Researcher: What surface does this minibinder cover?

Modeller: A patch of helix and neighbouring loops on a Brevundimonas peptidylprolyl isomerase. Every structure and binding outcome here is computed, not measured.

Researcher: The target sequence is: MSEIPDIRISSELGDIIIRPNYAKAPVTSAHFVRLVRDGVLNGASFYRTVRSRPKGEGPPSIDVIQGGLGFEHAEKASPVAHENTVDTGLRHEDGAISLAKGGDTPARGEFFICIGDQDILNGGGPPPPDGQGAGFPAFGKVIAGMDVVRRIHQLPSDAPVPGDDPRLIGQFINEPVALRFSVKE

The 65-residue starting binder, our first working design, is: MELSEEDIEELADVFRIMIELFKENGEDEEMEEMYKNAQKMLRKNGFEEAAERFKEVYDEVKAER

Backbone model:
């Protein structure tokens, strides 16, 4: 049997192996593989970590790590059509990989990995601030290296935030983790 | 948003690789599911040119021995 291509995300902290779900989220999966193959993500890092707050201490919060080229360089990757979790059936479960996007802006090459189930990120909910509207396009999962993901999740994250956005305080990793990507064909 | 012809061809190349792998493995349900989902999502979002290119790729792979 030929192997379905996995994506290796390598760092000084170890490797993370991603398996895209090509059948259920074909557009997002193909897009991410293309970014890797074309070298668009060269220079990427894990630069942001989000840790949930205790219940009742502010707005809803999540547990993710986010990587990519960073806010300043995000537009170097092309946009991709949105694949809503209500259509794909892929949910933001523990180890799910998804693409970051703004409210009215499309996803590009910035991605995140869930630590634990992050149901608020799924589509089909109310629009912000009460939910995420169309949600984020989960497209695959970590199949090896969740220990590396959890290590990155706990890194010191007191770096200055872009635009001084108070919602992002405490989320920017002091020493971003440099990444290298490859496709295992 | 709009996809350039170059972007469409690069996505189609990845799509072809995956469809061929499903076919080689005898995973006909996954092959058809990938194609149907791609068509649905691309057309729903107004990317008709990409959807048509993916259809051409799918038909070519299905026609191979």
């Amino acid at each position: 049997m030929s192997e379905i291509p996995d994506i290796r995300i390598s760092s000084e902290l170890g490797d993370i192996i991603i398996r895209p779900n090509y059948a259920k989220a074909p557009v997002t999966s193909a897009h991410f593989v293309r970014l890797v193959r074309d070298g668009v993500l060269n220079g990427a890092s894990f630069y942001r970590t989000v840790r949930s707050r205790p219940k009742g201490e502010g707005p809803p919060s999540i547990d993710v790590i986010q990587g990519g080229l960073g806010f300043e360089h995000a537009e170097k990757a092309s946009p991709v059509a949105h694949e809503n979790t209500v259509d794909t059936g892929l949910r933001h479960e523990d180890g799910a990989i998804s693409l970051a996007k703004g409210g009215d802006t499309p996803a590009r090459g910035e991605f995140f990995i869930c630590i634990g189930d992050q149901d608020i990120l799924n589509g089909g909910g109310p629009p912000p601030p009460d939910g995420q509207g169309a949600g984020f396009p989960a497209f695959g999962k970590v199949i090896a290296g969740m220990d590396v993901v959890r290590r990155i999740h706990q890194l010191p994250s007191d770096a200055p935030v872009p635009g001084d956005d108070p919602r992002l305080i405490g989320q920017f990793i002091n020493e971003p983790v440099a990444l290298r990507f490859s496709v295992k064909e | 948003m709009e996809l350039s012809e170059e972007d469409i061809e690069e996505l189609a190349d990845v799509f072809r690789i995956m469809i061929e792998l499903f076919k080689e493995n005898g995973e006909d349900e996954e092959m058809e599911e990938m194609y149907k989902n791609a068509q649905k999502m691309l057309r729903k979002n107004g990317f008709e040119e990409a959807a048509e290119r993916f259809k051409e790729v799918y038909d070519e792979v299905k026609a191979e021995r």

What is expected from mutating binder phenylalanine 22 to leucine and glutamate 30 to serine?

Modeller: Probably diminished binding. The positions lie in the first and second helices respectively. Neither design docks reliably, so contacts cannot explain the loss.

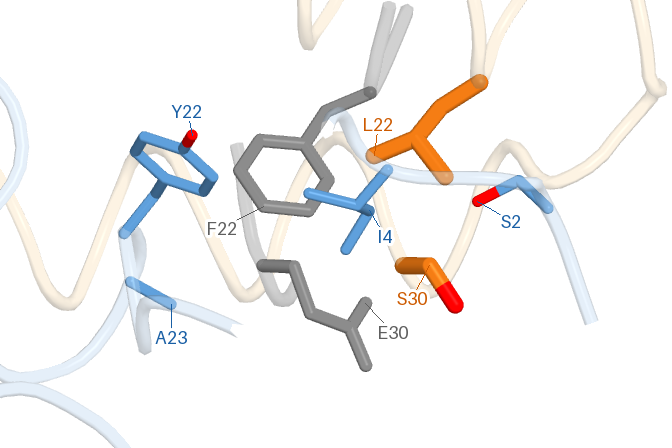
Phenylalanine 22 to leucine and glutamate 30 to serine, with old side chains gray, new ones orange and target residues, including Tyr22 and Ala23, blue. The close-ups each come from a single predicted structure, whose polar contacts are dashed; the text counts only contacts that most of the models share.

Researcher: Are glutamate 10 to tyrosine and leucine 11 to alanine, in the first helix, likely to harm binding?

Modeller: Yes, likely harmful. They remove a charge and shrink a hydrophobic side chain, but with no dependable placement the cause is unclear.

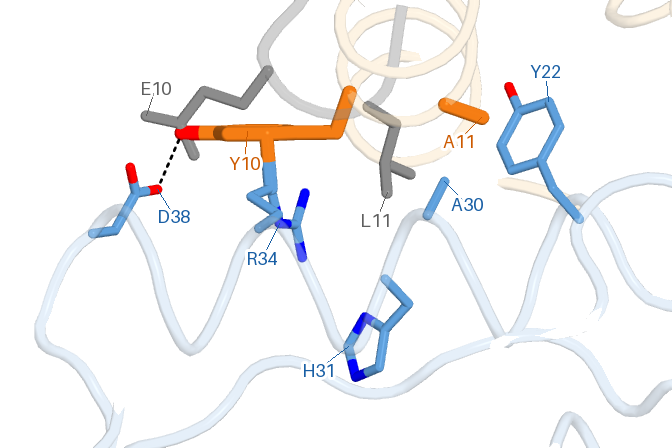
Glutamate 10 to tyrosine and leucine 11 to alanine, with target His31 and Arg34.

Researcher: Would glutamate 33 to histidine with methionine 41 to valine be preferred?

Modeller: No, predicted binding is about the same. These second-helix mutations leave the binder's placement unresolved.

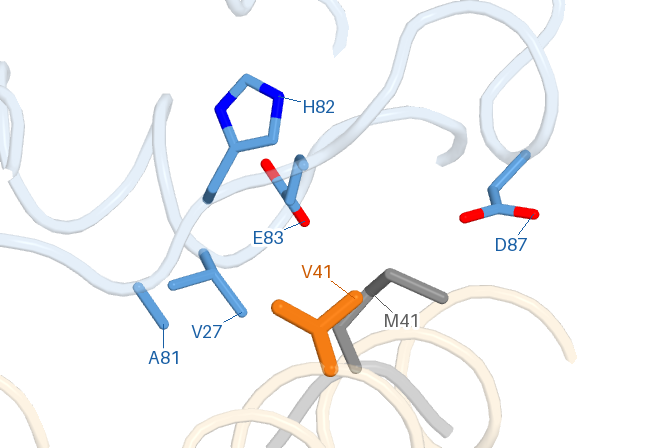
Methionine 41 to valine, with target Val27 and Glu83.

Researcher: What should lysine 40 to arginine do?

Modeller: Binding is probably unchanged. Arginine keeps this second-helix position positive but only grazes target Asp87. The starting design stays.

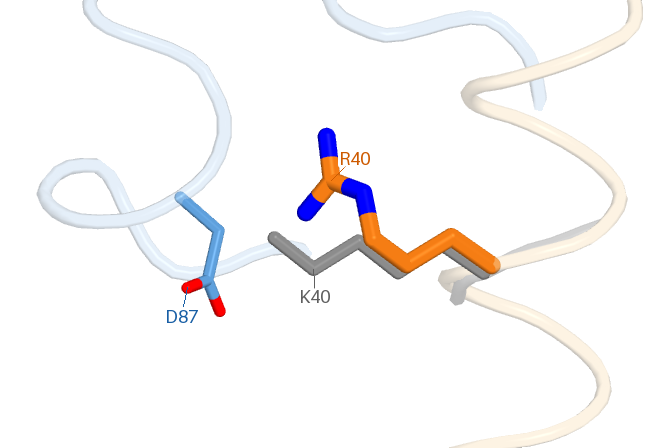
Lysine 40 to arginine, with target Asp87.

Researcher: Would methionine 1 to leucine and isoleucine 17 to asparagine hurt?

Modeller: No, they likely help, and both enter the working design. The binder now has a defined placement, with Leu1 in its opening loop against target Pro79, Val80 and Ala81, nonpolar partners that suit leucine. Asn17, in the first helix, only brushes target Arg37. Either mutation could be responsible.

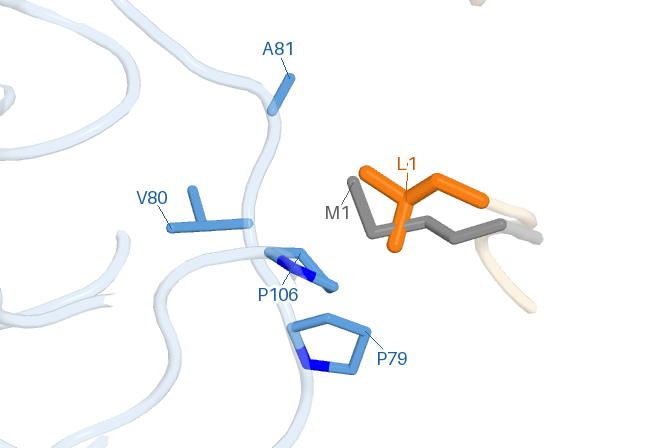
Methionine 1 to leucine, with target Pro79, Val80 and Ala81.

Researcher: Would leucine 11 to glutamine with leucine 21 to isoleucine beat that?

Modeller: No, neither design is predicted to bind better. In the first helix, Gln11 loosens leucine's packing against target Ala30 and His31, while Ile21 keeps target Ile4 and adds Ser2 and Pro5. The effects may cancel.

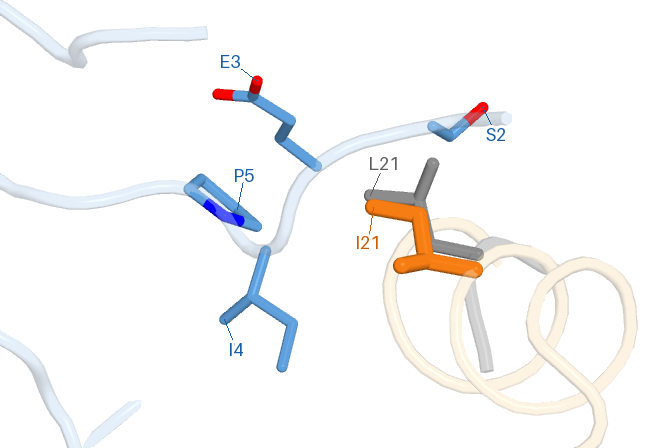
Leucine 21 to isoleucine, with target Ser2, Ile4 and Pro5.

Researcher: What is the outlook for methionine 18 to arginine and leucine 21 to tryptophan?

Modeller: Probably weaker binding. Binder Met18 lies against target Ile4, Pro5 and Tyr22, and binder Leu21 also meets Ile4. With the mutations, docking becomes uncertain. This largely nonpolar patch may resist the charge, the bulk or both.

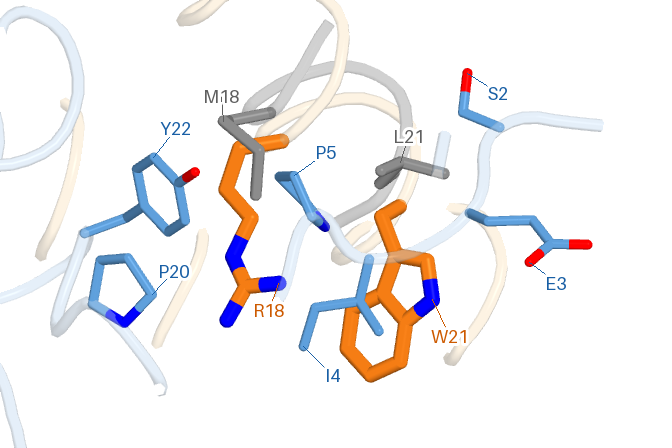
Methionine 18 to arginine and leucine 21 to tryptophan, with target Ile4, Pro5 and Tyr22.

Researcher: Are asparagine 37 to glutamine and alanine 38 to phenylalanine likely to be harmful?

Modeller: Yes, likely very harmful. Both original second-helix residues rest on target Pro26, and Asn37 hydrogen-bonds to the backbone of target Ala23. The variant has no reliable placement. A longer amide could misalign that bond, or the ring could crowd the proline.

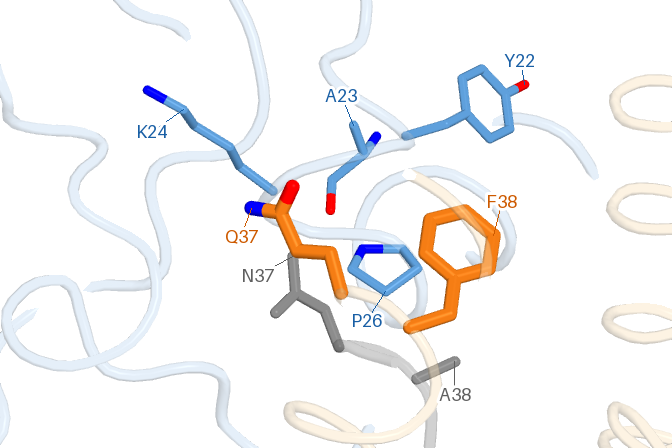
Asparagine 37 to glutamine and alanine 38 to phenylalanine, with target Ala23 and Pro26.

Researcher: Would leucine 1 to methionine with methionine 18 to glutamine be preferred?

Modeller: No, the working design is predicted to bind far better. The mutations alter two nonpolar contacts, at the target's Pro79 loop and its Tyr22 patch, and the binder no longer settles. Their separate costs are unknown.

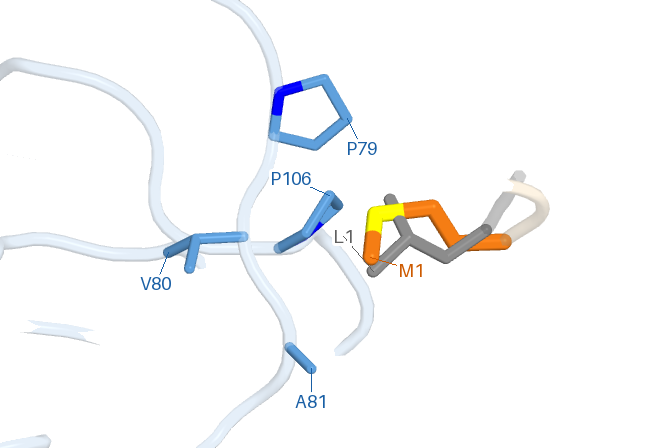
Leucine 1 to methionine, with target Pro79, Val80 and Ala81.

Researcher: What is expected of leucine 21 to tyrosine and asparagine 37 to tyrosine?

Modeller: Probably much weaker binding, with no dependable docking. Large rings replace the leucine against target Ile4 and the amide bonded to target Ala23. Tyrosine plausibly cannot reproduce that short-reach bond, though either mutation may contribute.

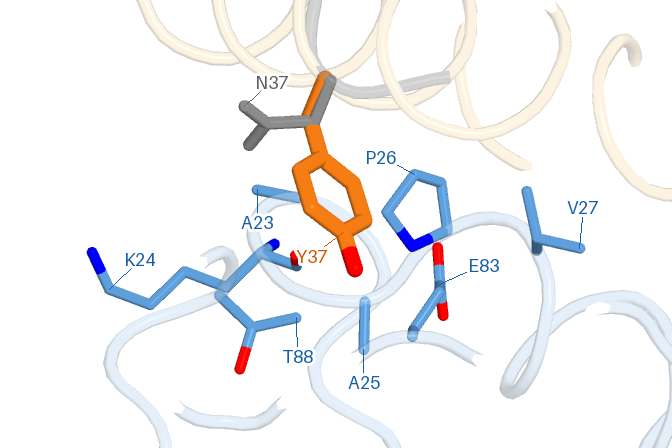
Asparagine 37 to tyrosine, overlaid on the working design's pose, with target Ala23 and Pro26.

Researcher: Is methionine 41 to alanine likely to hurt?

Modeller: No, it is predicted to help greatly, and it is kept. This second-helix position still touches target Glu83. Binder Lys40 gains a salt bridge with target Asp87 and binder Asp7 meets target Arg34, although Leu1 lets go of target Val80 and Ala81. Removing bulk may let the helix seat better. Valine showed no such gain, but it is branched and came with another mutation in the starting design.

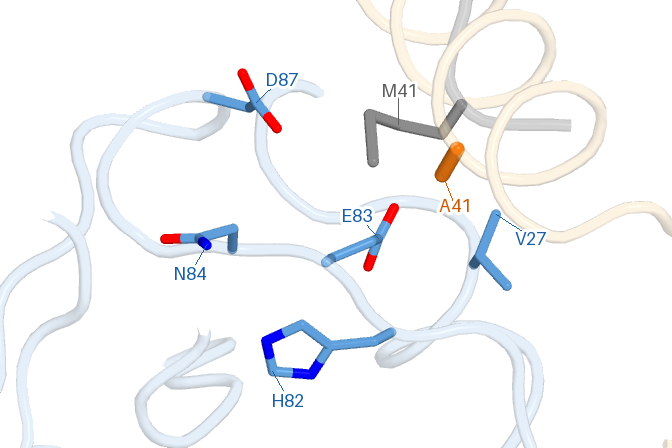
Methionine 41 to alanine, with target Glu83 and Asp87.

Researcher: Would glutamate 2 to aspartate be preferred?

Modeller: No, expected binding is similar. This loop glutamate only skims target Pro79, and the shorter aspartate makes no lasting contact, so there seems little to lose.

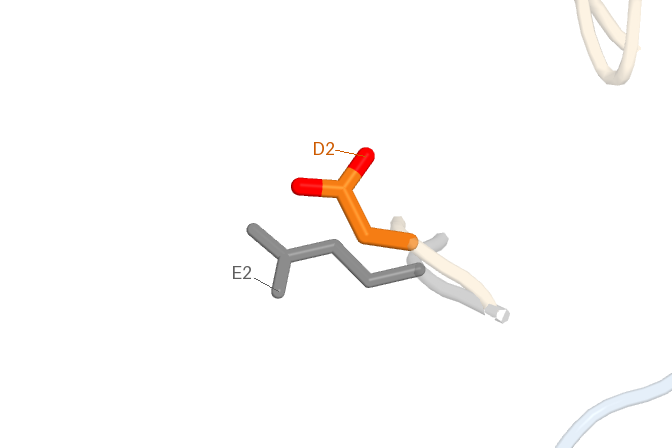
Glutamate 2 to aspartate, with no target residue close enough to draw.

Researcher: What should phenylalanine 22 to leucine do on its own?

Modeller: Probably diminish binding. The binder's ring lies against target Tyr22, whereas leucine keeps no consistent contact. That suggests aromatic surface or reach matters here.

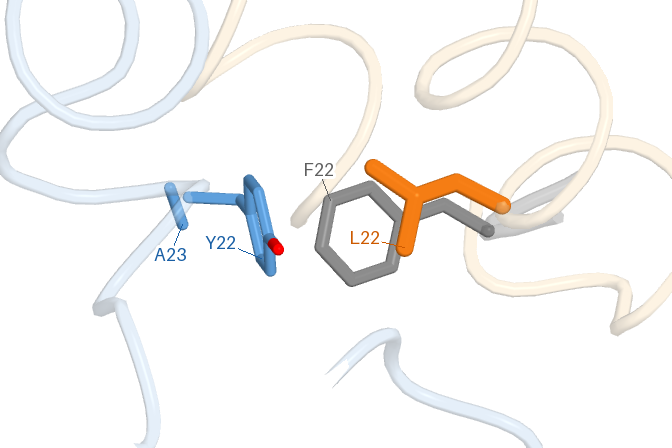
Phenylalanine 22 to leucine, with target Tyr22 and Ala23.

Researcher: Would glutamate 10 to arginine and methionine 18 to alanine be harmful?

Modeller: No, likely neutral, and neither is kept. Binder Glu10 pairs with target Arg34 but sits near negative Asp38; arginine bridges to Asp38 instead. Binder Ala18 keeps target Tyr22 but loses Pro5, and binder Asp7 loses its packing against Arg34. Gains and losses may balance.

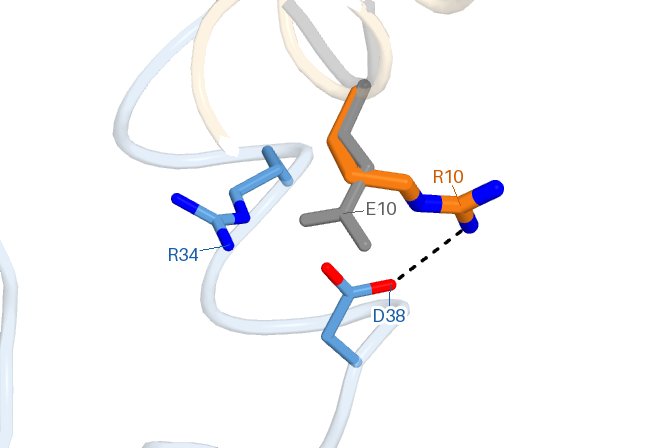
Glutamate 10 to arginine, with target Arg34 and Asp38.

Researcher: Would methionine 34 to alanine with asparagine 45 to serine be preferred?

Modeller: Yes, modelled binding improves, and both second-helix mutations carry forward. Ala34 gives up target Tyr22, stays against Ala23 and Pro26, and gains a backbone-to-backbone hydrogen bond with Ala23. Ser45 preserves asparagine's contact with target Ala81 and bond to the His82 backbone.

Elsewhere, binder Asn37 adds a bond to the backbone of target Lys24, while binder Phe22 and Phe47 reach target Ala23 and Val80 respectively. Smaller side chains may allow a closer fit, but neither mutation earns sole credit.

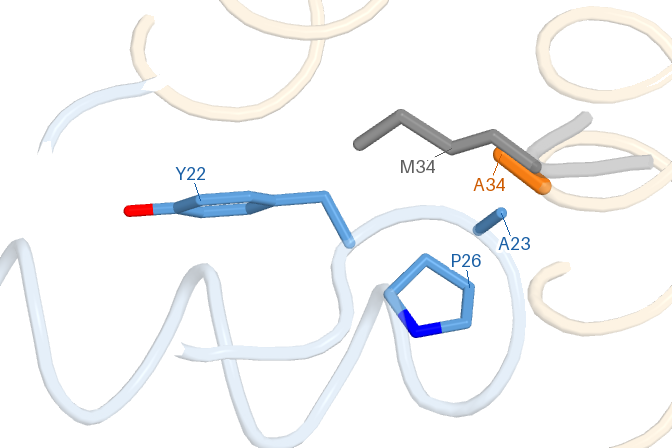
Methionine 34 to alanine, with target Tyr22, Ala23 and Pro26.

Researcher: What is expected from asparagine 37 to tyrosine and leucine 42 to glutamate?

Modeller: Probably a large loss of binding, and the placement becomes uncertain. The amide bonded to target Ala23 and Lys24 disappears, and a charge replaces the leucine covering target Val27. Either could be costly.

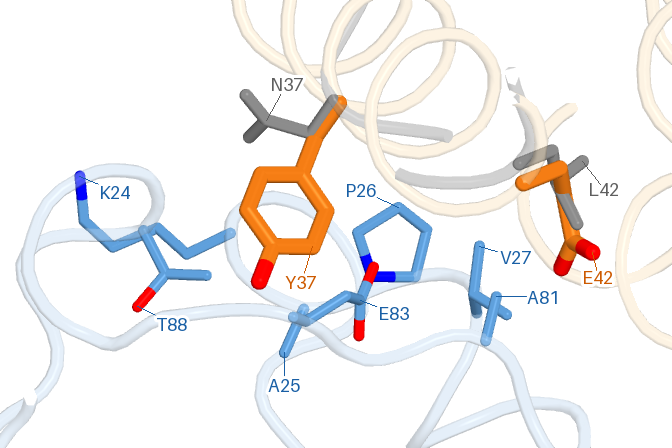
Asparagine 37 to tyrosine and leucine 42 to glutamate, overlaid on the working design's pose, with target Pro26 and Val27.

Researcher: Are leucine 3 to tyrosine and glutamate 10 to lysine likely to do harm?

Modeller: No, likely neutral, so the working design stands. In the opening loop, Tyr3 trades target Pro79 for Val80 and a bond to the Ala81 backbone. Lys10 bridges to target Asp38 but sits beside positive Arg34, which now meets binder Leu11 instead of Asp7. Binder Glu24 loses its bond to target Ser2, and binder Phe47 leaves Val80. The exchanges appear to even out.

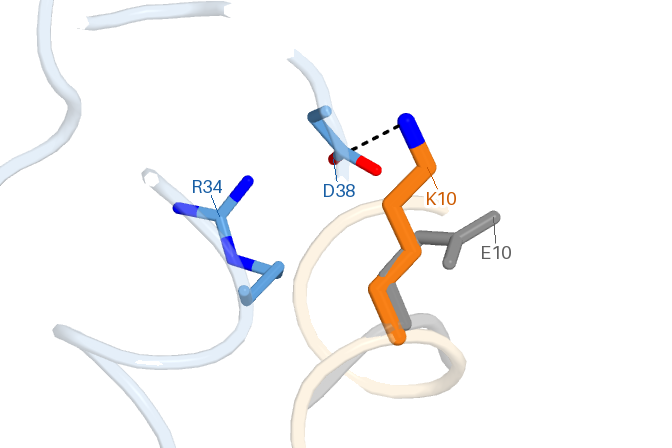
Glutamate 10 to lysine, with target Arg34 and Asp38.

Researcher: Which design is best overall?

Modeller: The one carrying Leu1, Asn17, Ala34, Ala41 and Ser45. It has a confidently modelled interface and is predicted to bind far better than the start. Its sequence is: LELSEEDIEELADVFRNMIELFKENGEDEEMEEAYKNAQKALRKSGFEEAAERFKEVYDEVKAER

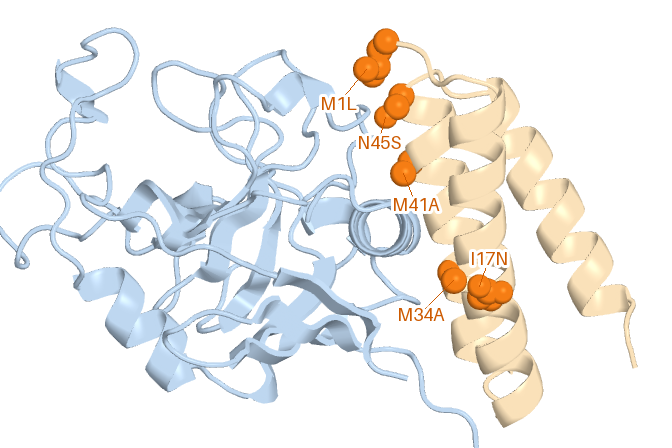
The final complex, with the target pale blue, the binder pale orange and side chains that differ from the start as orange spheres.

Researcher: What does this target want from a binder?

Modeller: The predictions favor small side chains on the second helix's contact face: most clearly Ala41, and also Ala34 and Ser45 as a pair. They favor keeping binder Asn37 to bond with the backbone of target Ala23 and Lys24, binder Ala38 against target Pro26, and binder Leu42 over target Val27, though that evidence comes from paired mutations.

They also favor an aromatic binder Phe22 against target Tyr22, a nonpolar residue at binder position 18, and Leu1 by target Pro79. In the final model, binder Lys40 and Lys44 pair with target Asp87, and binder Asp7 with target Arg34. Binder position 10, near both Arg34 and Asp38, appears to tolerate either charge.

The predictions argue against methionine at binder position 41 and leucine at 22. With less certainty about individual blame, they discourage larger residues at 37 and 38, big rings at 21, polar or charged residues at 18, and an acid at 42.